# Recognition of an A/B barrel protein by a three-helix minibinder

A proline in a surface loop gave this site its character, offering a rigid ring for side chains to lean on and a backbone carbonyl to accept a hydrogen bond. It belonged to the target, a stress-response A/B barrel domain-containing protein from Microbacteriaceae, which was paired with a minibinder of 72 residues. All structures and binding changes described here were computed predictions, not observations.

Target sequence: MTPVTPYPSLTDAELTARDHVPGLVHHVVLFRLRDDATDAERDEVERRFRALADSPHPDGSGPYIRSLHAGRQSSPEGVGRGFELGFVLTFSSEGDRNLYLGEPLIADPTRIDPQHAAFKDHVGPLLAPDPHGVLVFDFTEPSTEPQPEPSTEPQPEPEQATEPAVSADGPAGASAA

Starting binder: SAEDRDFRRVRRLWRKYLRRYQRFVAAGGKGPGAEEEKAKIKRDYRRYKRALRRFLRRHPESRLLLELTRPD

In the starting model, the binder's Y17, K42 and Y45 surrounded that proline, target P109. The binder's first two helices covered the loop, and the second also reached the target's acidic E103 and D121. The third lay against a helical surface that included target E41, R48, H122 and L126. Each trial altered the best design so far, called the reference, and was compared with it.

## Trial 1. Positions 41 and 53

Changing I to L at position 41 and R to V at position 53 was predicted to be unfavorable for binding. Both sites lay in the binder's second helix. Leucine rested against target T110 as isoleucine had, and neither side chain at position 53 engaged the target consistently.

Binder Y21, however, lost its contact with T110. The different branching of leucine may have disturbed the local packing, or valine may have suited the helix less well than arginine. The starting design remained the reference.

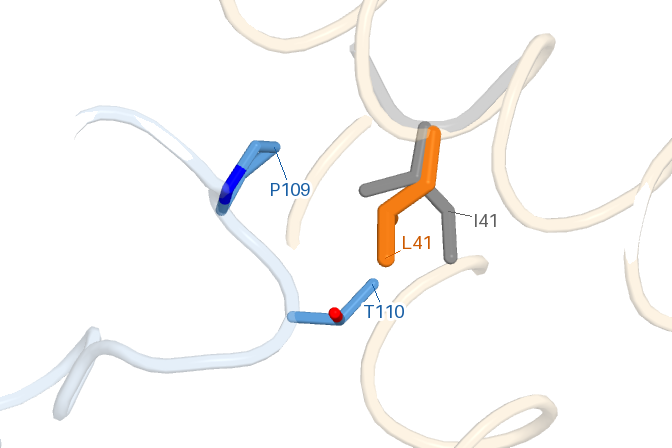
The change of I (gray) to L (orange) at binder position 41, with target P109 and T110 in blue. Only one of the repeated predictions is pictured each time, with dashes for its possible hydrogen bonds; only those that persist from model to model count as bonds in the text.

## Trial 2. Position 61

As for E to D at position 61, the binder ended up binding about as well as before in the model. This loop residue formed a salt bridge with target R34, and aspartate, though shorter by a methylene group, preserved it. The pairing apparently tolerated either length of acidic side chain. The change was not retained.

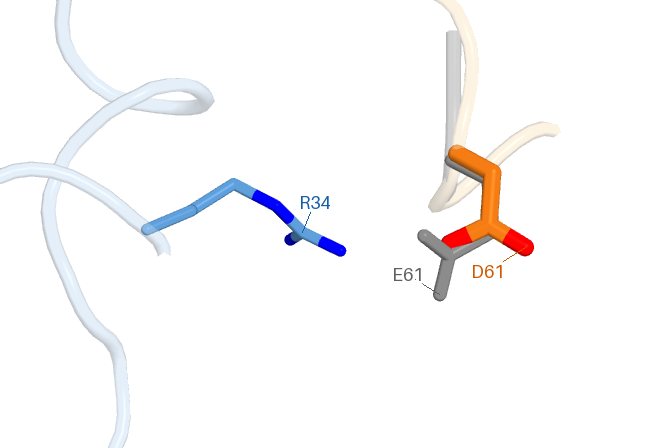
E to D at binder position 61, beside target R34.

## Trial 3. Positions 45 and 66

Provided Y to W at position 45 and L to F at position 66 were both present, the binder's hold on the target was predicted to tighten. In the second helix, tryptophan reproduced the contacts of tyrosine, hydrogen bonding to target E103 and lying against E103, P109 and I112.

In the third helix, leucine had touched target E41, E44 and L126. Phenylalanine kept these neighbors and the main-chain hydrogen bond to R48, while extending the packing to V45, R48 and V123. Binder R63 also gained a hydrogen bond to the backbone of target D36. Better filling of the pocket between the target's helices was a plausible explanation, although neither change was tested alone. Both entered the reference.

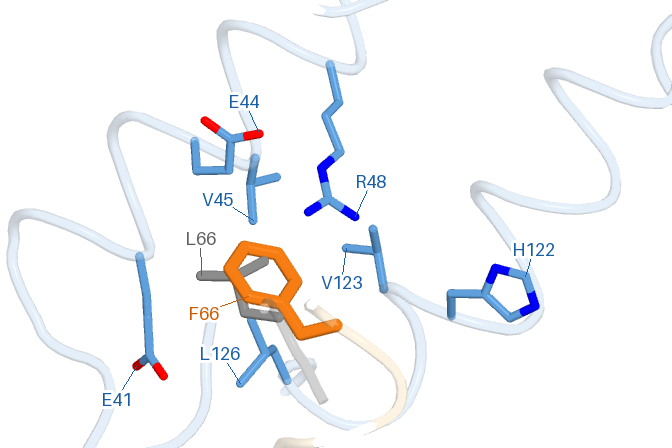
L to F at binder position 66, among target E41, E44, V45, R48, H122, V123 and L126.

## Trial 4. Position 42

The variant with K to Y at position 42 was expected to bind more strongly than the reference. Both side chains reached from the second helix to target P109, but an aromatic face generally complements a proline ring better than a flexible lysine does, which may account for the gain.

Contacts also moved at the far end of the binder. Its T69 gained a hydrogen bond to target H122 as its L68 left that residue, its R70 settled against target R48, and its E67 approached the similarly charged target E41. The tyrosine was carried forward.

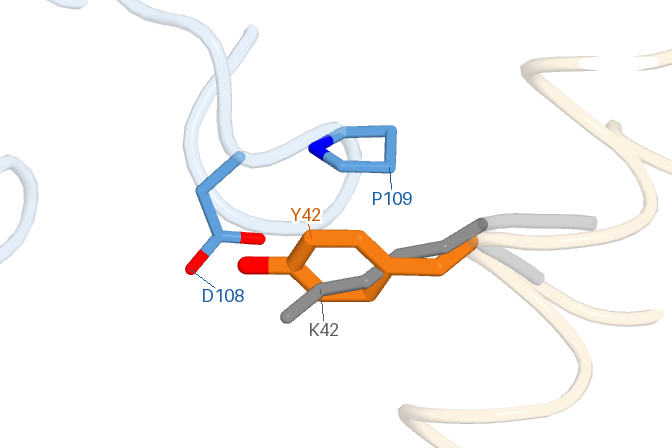
K to Y at binder position 42, with target D108 and P109.

## Trial 5. Positions 42 and 56

After Y to K at position 42 and L to Y at position 56, the binder showed rough parity with the reference in computed affinity. The restored lysine still met target P109. Farther along the second helix, leucine had only grazed target P125, whereas tyrosine lay against it and hydrogen bonded to the backbone of target D121.

Binder K38 gained contact with target T110, while binder R63 lost its bond to the backbone of target D36. Since the first change undid an improvement, the second may have compensated for it. Neither was kept.

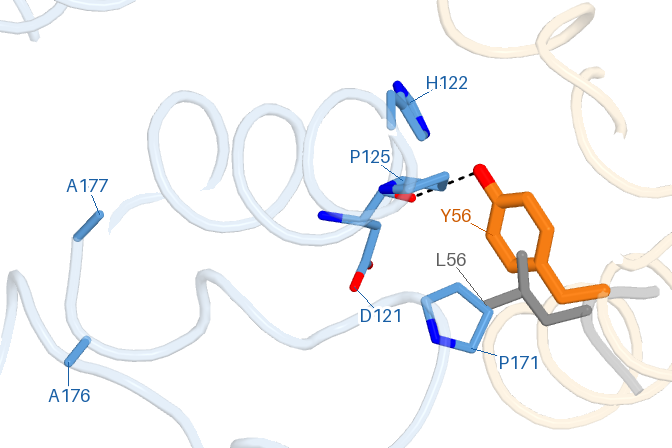
L to Y at binder position 56, with target residues including D121, H122 and P125.

## Trial 6. Position 69

Changing T to F at position 69 had essentially no predicted effect on binding. In the binder's terminal loop, threonine had both touched target H122 and hydrogen bonded to it. Phenylalanine kept only the packing, and neighboring binder R70 lost its salt bridge and contact with target E44. Either these polar interactions contributed little, or the larger ring made up for them. The reference kept its threonine.

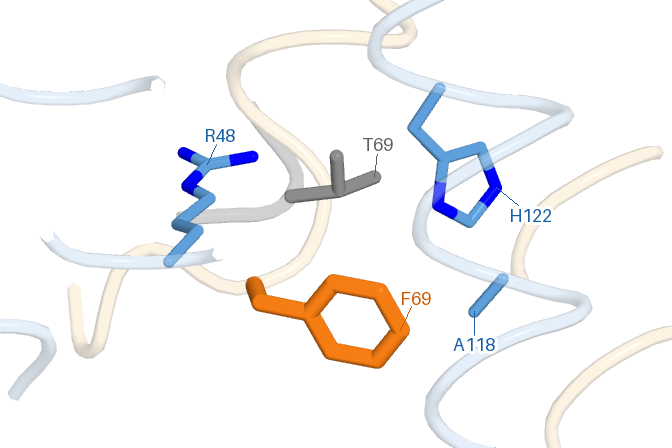
T to F at binder position 69, with target R48, A118 and H122.

## Trial 7. Positions 14 and 25

As for W to G at position 14 with V to W at position 25, the modelled binder ended up binding better. In effect, a tryptophan moved along the first helix. At position 14 it had covered target P114 and A118, contacts that glycine gave up. At position 25, where valine had reached only target P58, tryptophan also lay against R111 and hydrogen bonded to the backbone of T110.

Elsewhere, binder Y21 gained contact with target P109, binder K38 formed a salt bridge with target D108, and binder T69 hydrogen bonded to target R48. An indole, with its broad face and NH donor, seemed well suited to this loop region, but the contribution of the glycine could not be separated. Both changes were adopted.

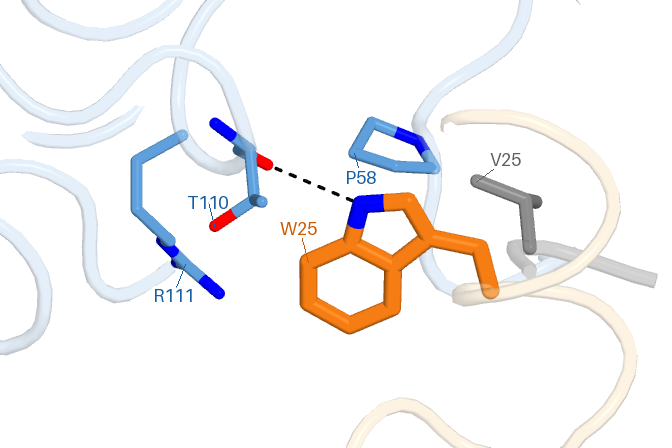
V to W at binder position 25, with target P58, T110 and R111.

## Trial 8. Positions 65 and 66

With L to S at position 65 and F to Q at position 66 present, the binder's hold was predicted to loosen greatly. In the third helix, leucine had covered target H122 and P125, whereas serine scarcely reached H122. Glutamine preserved the main-chain hydrogen bond to target R48, but lost the packing of the phenyl ring and a backbone bond to H122.

The binder shifted on the target, and its E61 parted from target R34. Loss of nonpolar surface at these adjacent positions was the likely cause. The reference was unchanged.

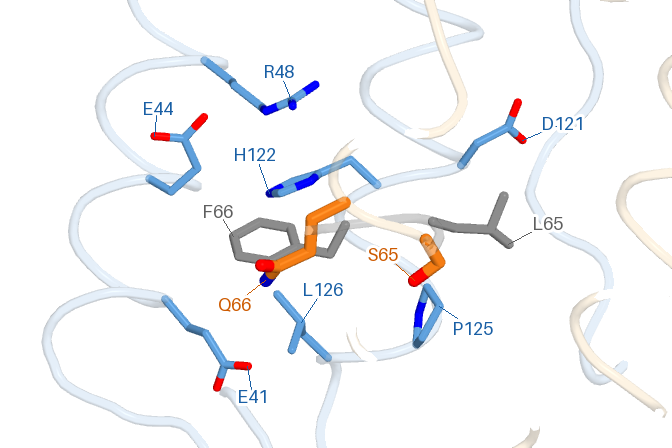
L to S at binder position 65 and F to Q at position 66, with target residues including E41, R48, H122, P125 and L126.

## Trial 9. Positions 65 and 66

The variant with L to H at position 65 and F to E at position 66 was expected to bind far more weakly than the reference. Histidine maintained the contacts with target H122 and P125. Glutamate touched H122 and kept the backbone bond to target R48, but it gave up the pocket contacts and placed a negative charge near target E41.

The binder again moved. Its T69 met target A118, but its K49 and E61 lost their salt bridges to target E103 and R34, respectively. Because packing survived at position 65, suspicion fell mainly on the glutamate, though the paired changes could not establish this. Both were discarded.

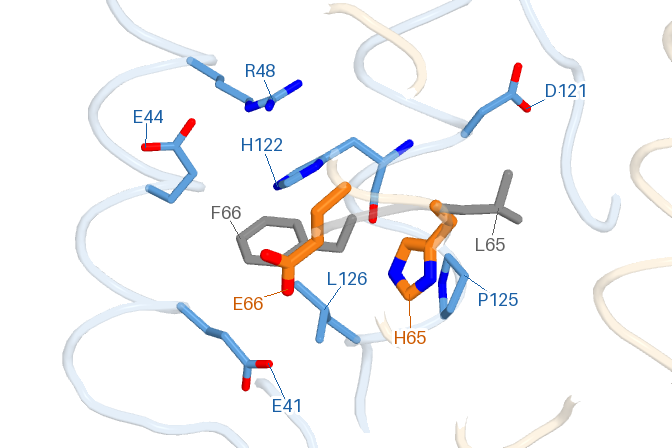
L to H at binder position 65 and F to E at position 66, with target residues including E41, E44, R48, H122 and P125.

## Trial 10. Positions 48 and 70

After Y to F at position 48 and R to Y at position 70, the binder showed a loss in predicted affinity. Removing the hydroxyl at position 48, in the second helix, abolished a hydrogen bond to target D121. In the terminal loop, arginine had paired with target E44 while lying near the like charge of R47, and tyrosine merely brushed target H122.

The binding position shifted, and binder T69 lost its hydrogen bond to H122. That bond and the E44 salt bridge had both vanished without evident cost in trial 6, so the missing hydroxyl or the new tyrosine seemed a likelier cause. The reference stood.

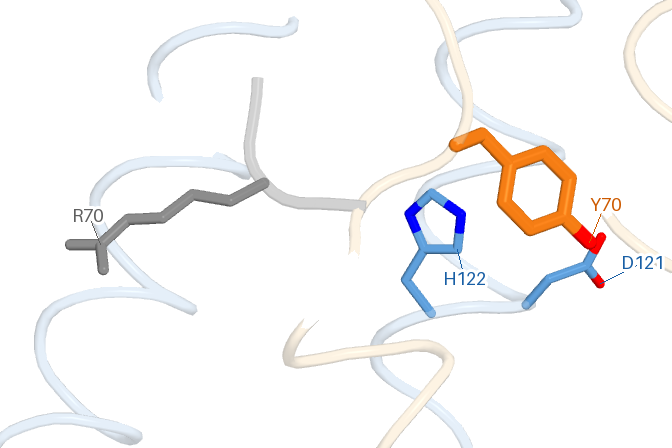
R to Y at binder position 70, with target D121 and H122 and the old binder superimposed on the new pose.

## Trial 11. Positions 22 and 24

Changing Q to D at position 22 and F to Q at position 24 was computed to be strongly unfavorable. Both lay in the first helix. Position 22 had no lasting contact with the target in either form, while position 24 lost its packing against target T110.

Binder W25 also lost its hold on target T110 and R111, and binder I41 left target P109, although new contacts appeared around the third helix. The phenyl ring may have braced its neighbors against the loop, and aspartate, a poor helix former, may have added to the disturbance. Neither change was kept.

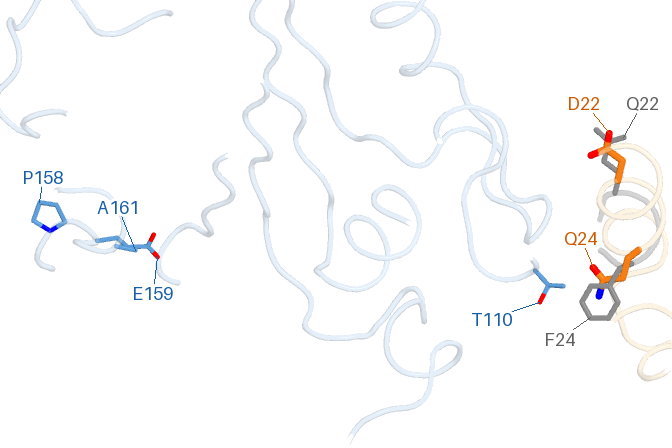
Q to D at binder position 22 and F to Q at position 24, with target T110, P158, E159 and A161.

## Trial 12. Positions 49 and 66

As for K to L at position 49 with F to Y at position 66, the binder was predicted to end up binding far worse. In the reference, the second-helix lysine paired with target E103, and the phenylalanine sat among target V45, V123 and L126.

The variant could not be placed reliably on the target, so there were no new contacts to explain the result. Leucine could not have formed the salt bridge, and a tyrosine hydroxyl might have been costly to bury, but their roles remained conjecture. The variant was set aside.

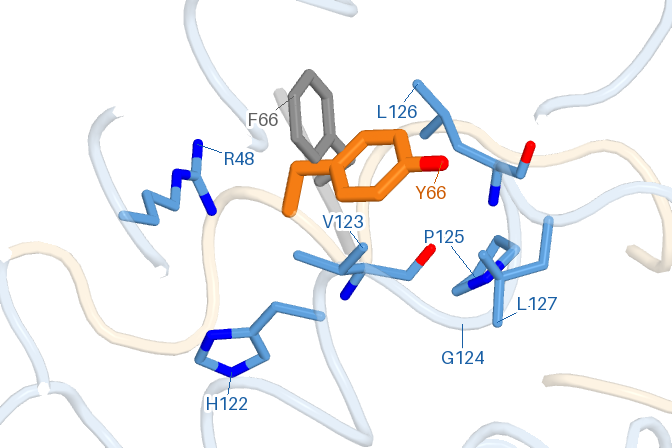
F to Y at binder position 66, overlaid on the earlier design's pose, with target residues including R48, H122, V123 and L126.

## Trial 13. Positions 53 and 70

With R to H at position 53 and R to A at position 70 in place, the binder's grip was expected to hold. The second-helix arginine had only skimmed target D169, and histidine found no regular partner. In the terminal loop, alanine gave up the salt bridge to target E44 but also removed a positive charge from beside target R47, effects that may have cancelled.

Binder Y42 gained contact with target D108, while binder Y21 left target P109. Both arginines appeared dispensable, but the reference stayed as it was.

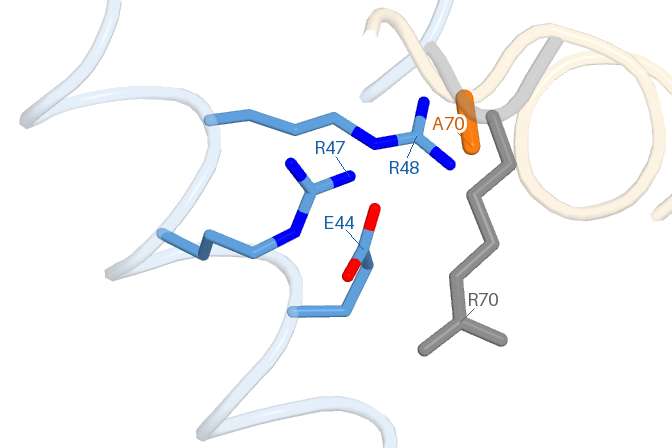
R to A at binder position 70, with target E44, R47 and R48.

## Trial 14. Positions 17 and 62

The variant with Y to V at position 17 and S to L at position 62 showed much weaker modelled binding than the reference. The first-helix tyrosine had rested on target P109 and hydrogen bonded to its backbone. The serine, in the loop before the third helix, had made only glancing contact with target R34 and P125.

No dependable arrangement of the new complex emerged. Valine lacked both the ring and the hydroxyl that had engaged the proline, which suggested one cause, although leucine might also have distorted the binder's loop. Neither change was retained.

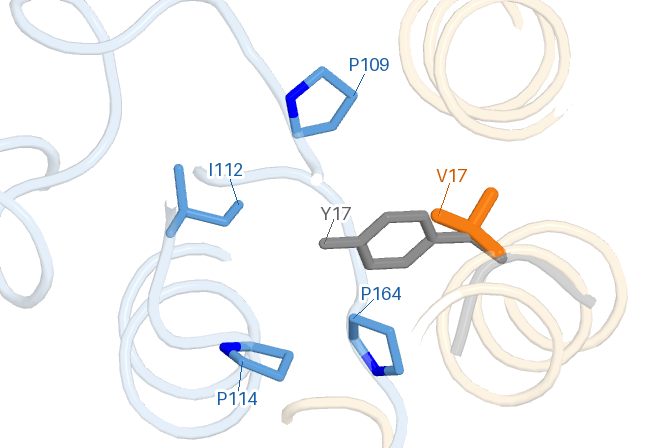
Y to V at binder position 17, overlaid on the earlier design's pose, with target P109, I112, P114 and P164.

## Trial 15. Positions 61 and 65

After E to T at position 61 and L to R at position 65, the binder showed a large loss in predicted affinity. Threonine in the loop lost the salt bridge to target R34. In the third helix, arginine abandoned the leucine's place on target H122 and P125 and paired instead with target E41.

The binder shifted, its I41 leaving target P109 and its R63 losing the bond to the backbone of target D36. The new charge pair apparently could not replace the lost packing and the original salt bridge. The reference was retained.

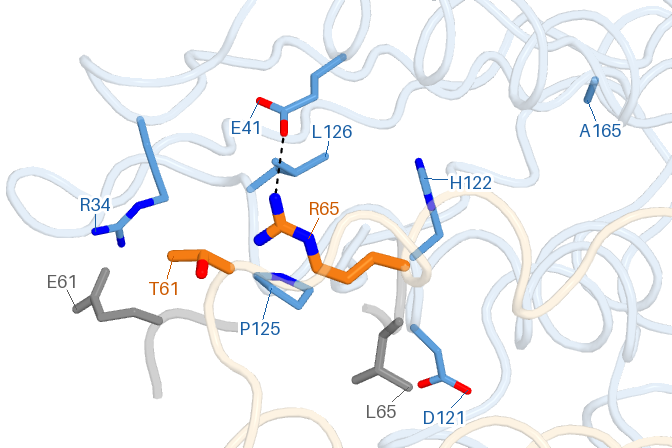
E to T at binder position 61 and L to R at position 65, with target residues including R34, E41, H122 and P125.

## The resulting design

The best design overall was the reference established in trial 7. It carried W to G at position 14, V to W at position 25, K to Y at position 42, Y to W at position 45 and L to F at position 66. It was predicted to bind far better than the starting design, and its interface was modelled with confidence.

Final binder: SAEDRDFRRVRRLGRKYLRRYQRFWAAGGKGPGAEEEKAKIYRDWRRYKRALRRFLRRHPESRLLFELTRPD

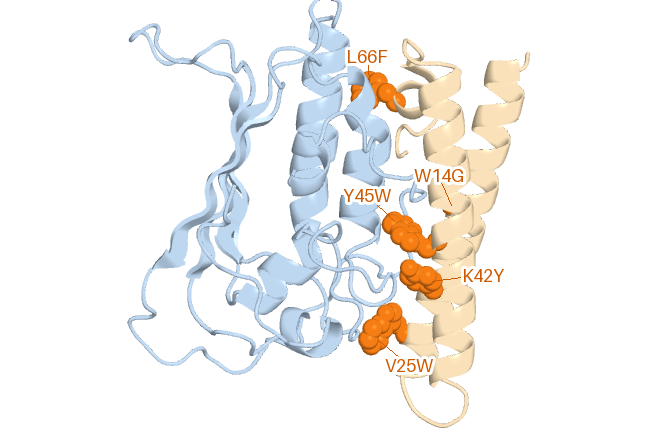
The whole final complex, with the target in pale blue, the binder in pale orange and the side chains that differ from the start as orange spheres.

## What the target asked of a binder

Around the target's P109 loop, the predictions favored aromatic side chains, several of which also donated hydrogen bonds. Binder Y17, Y21, Y42 and W45 enclosed the proline, binder F24 met target T110, and binder W25 extended the cover to target P58 and R111. Only the gain from Y42 was isolated, and the case for the others rested on paired changes or contacts alone.

On the target's helical surface, the predictions favored leucine at binder position 65, against target H122 and P125, and phenylalanine at position 66, among target V45, V123 and L126. The best design also kept an acid at position 61 for target R34, a tyrosine hydroxyl at position 48 for target D121, and a lysine at position 49 for target E103. Binder positions 69 and 70 accepted phenylalanine and alanine, respectively, and the tryptophan at position 14 could be spared when position 25 gained one.

The predictions argued against polar or charged replacements at binder positions 65 and 66, and against removing the rings at positions 17 and 24. Every variant with such a change, always made alongside another, was computed to bind far worse.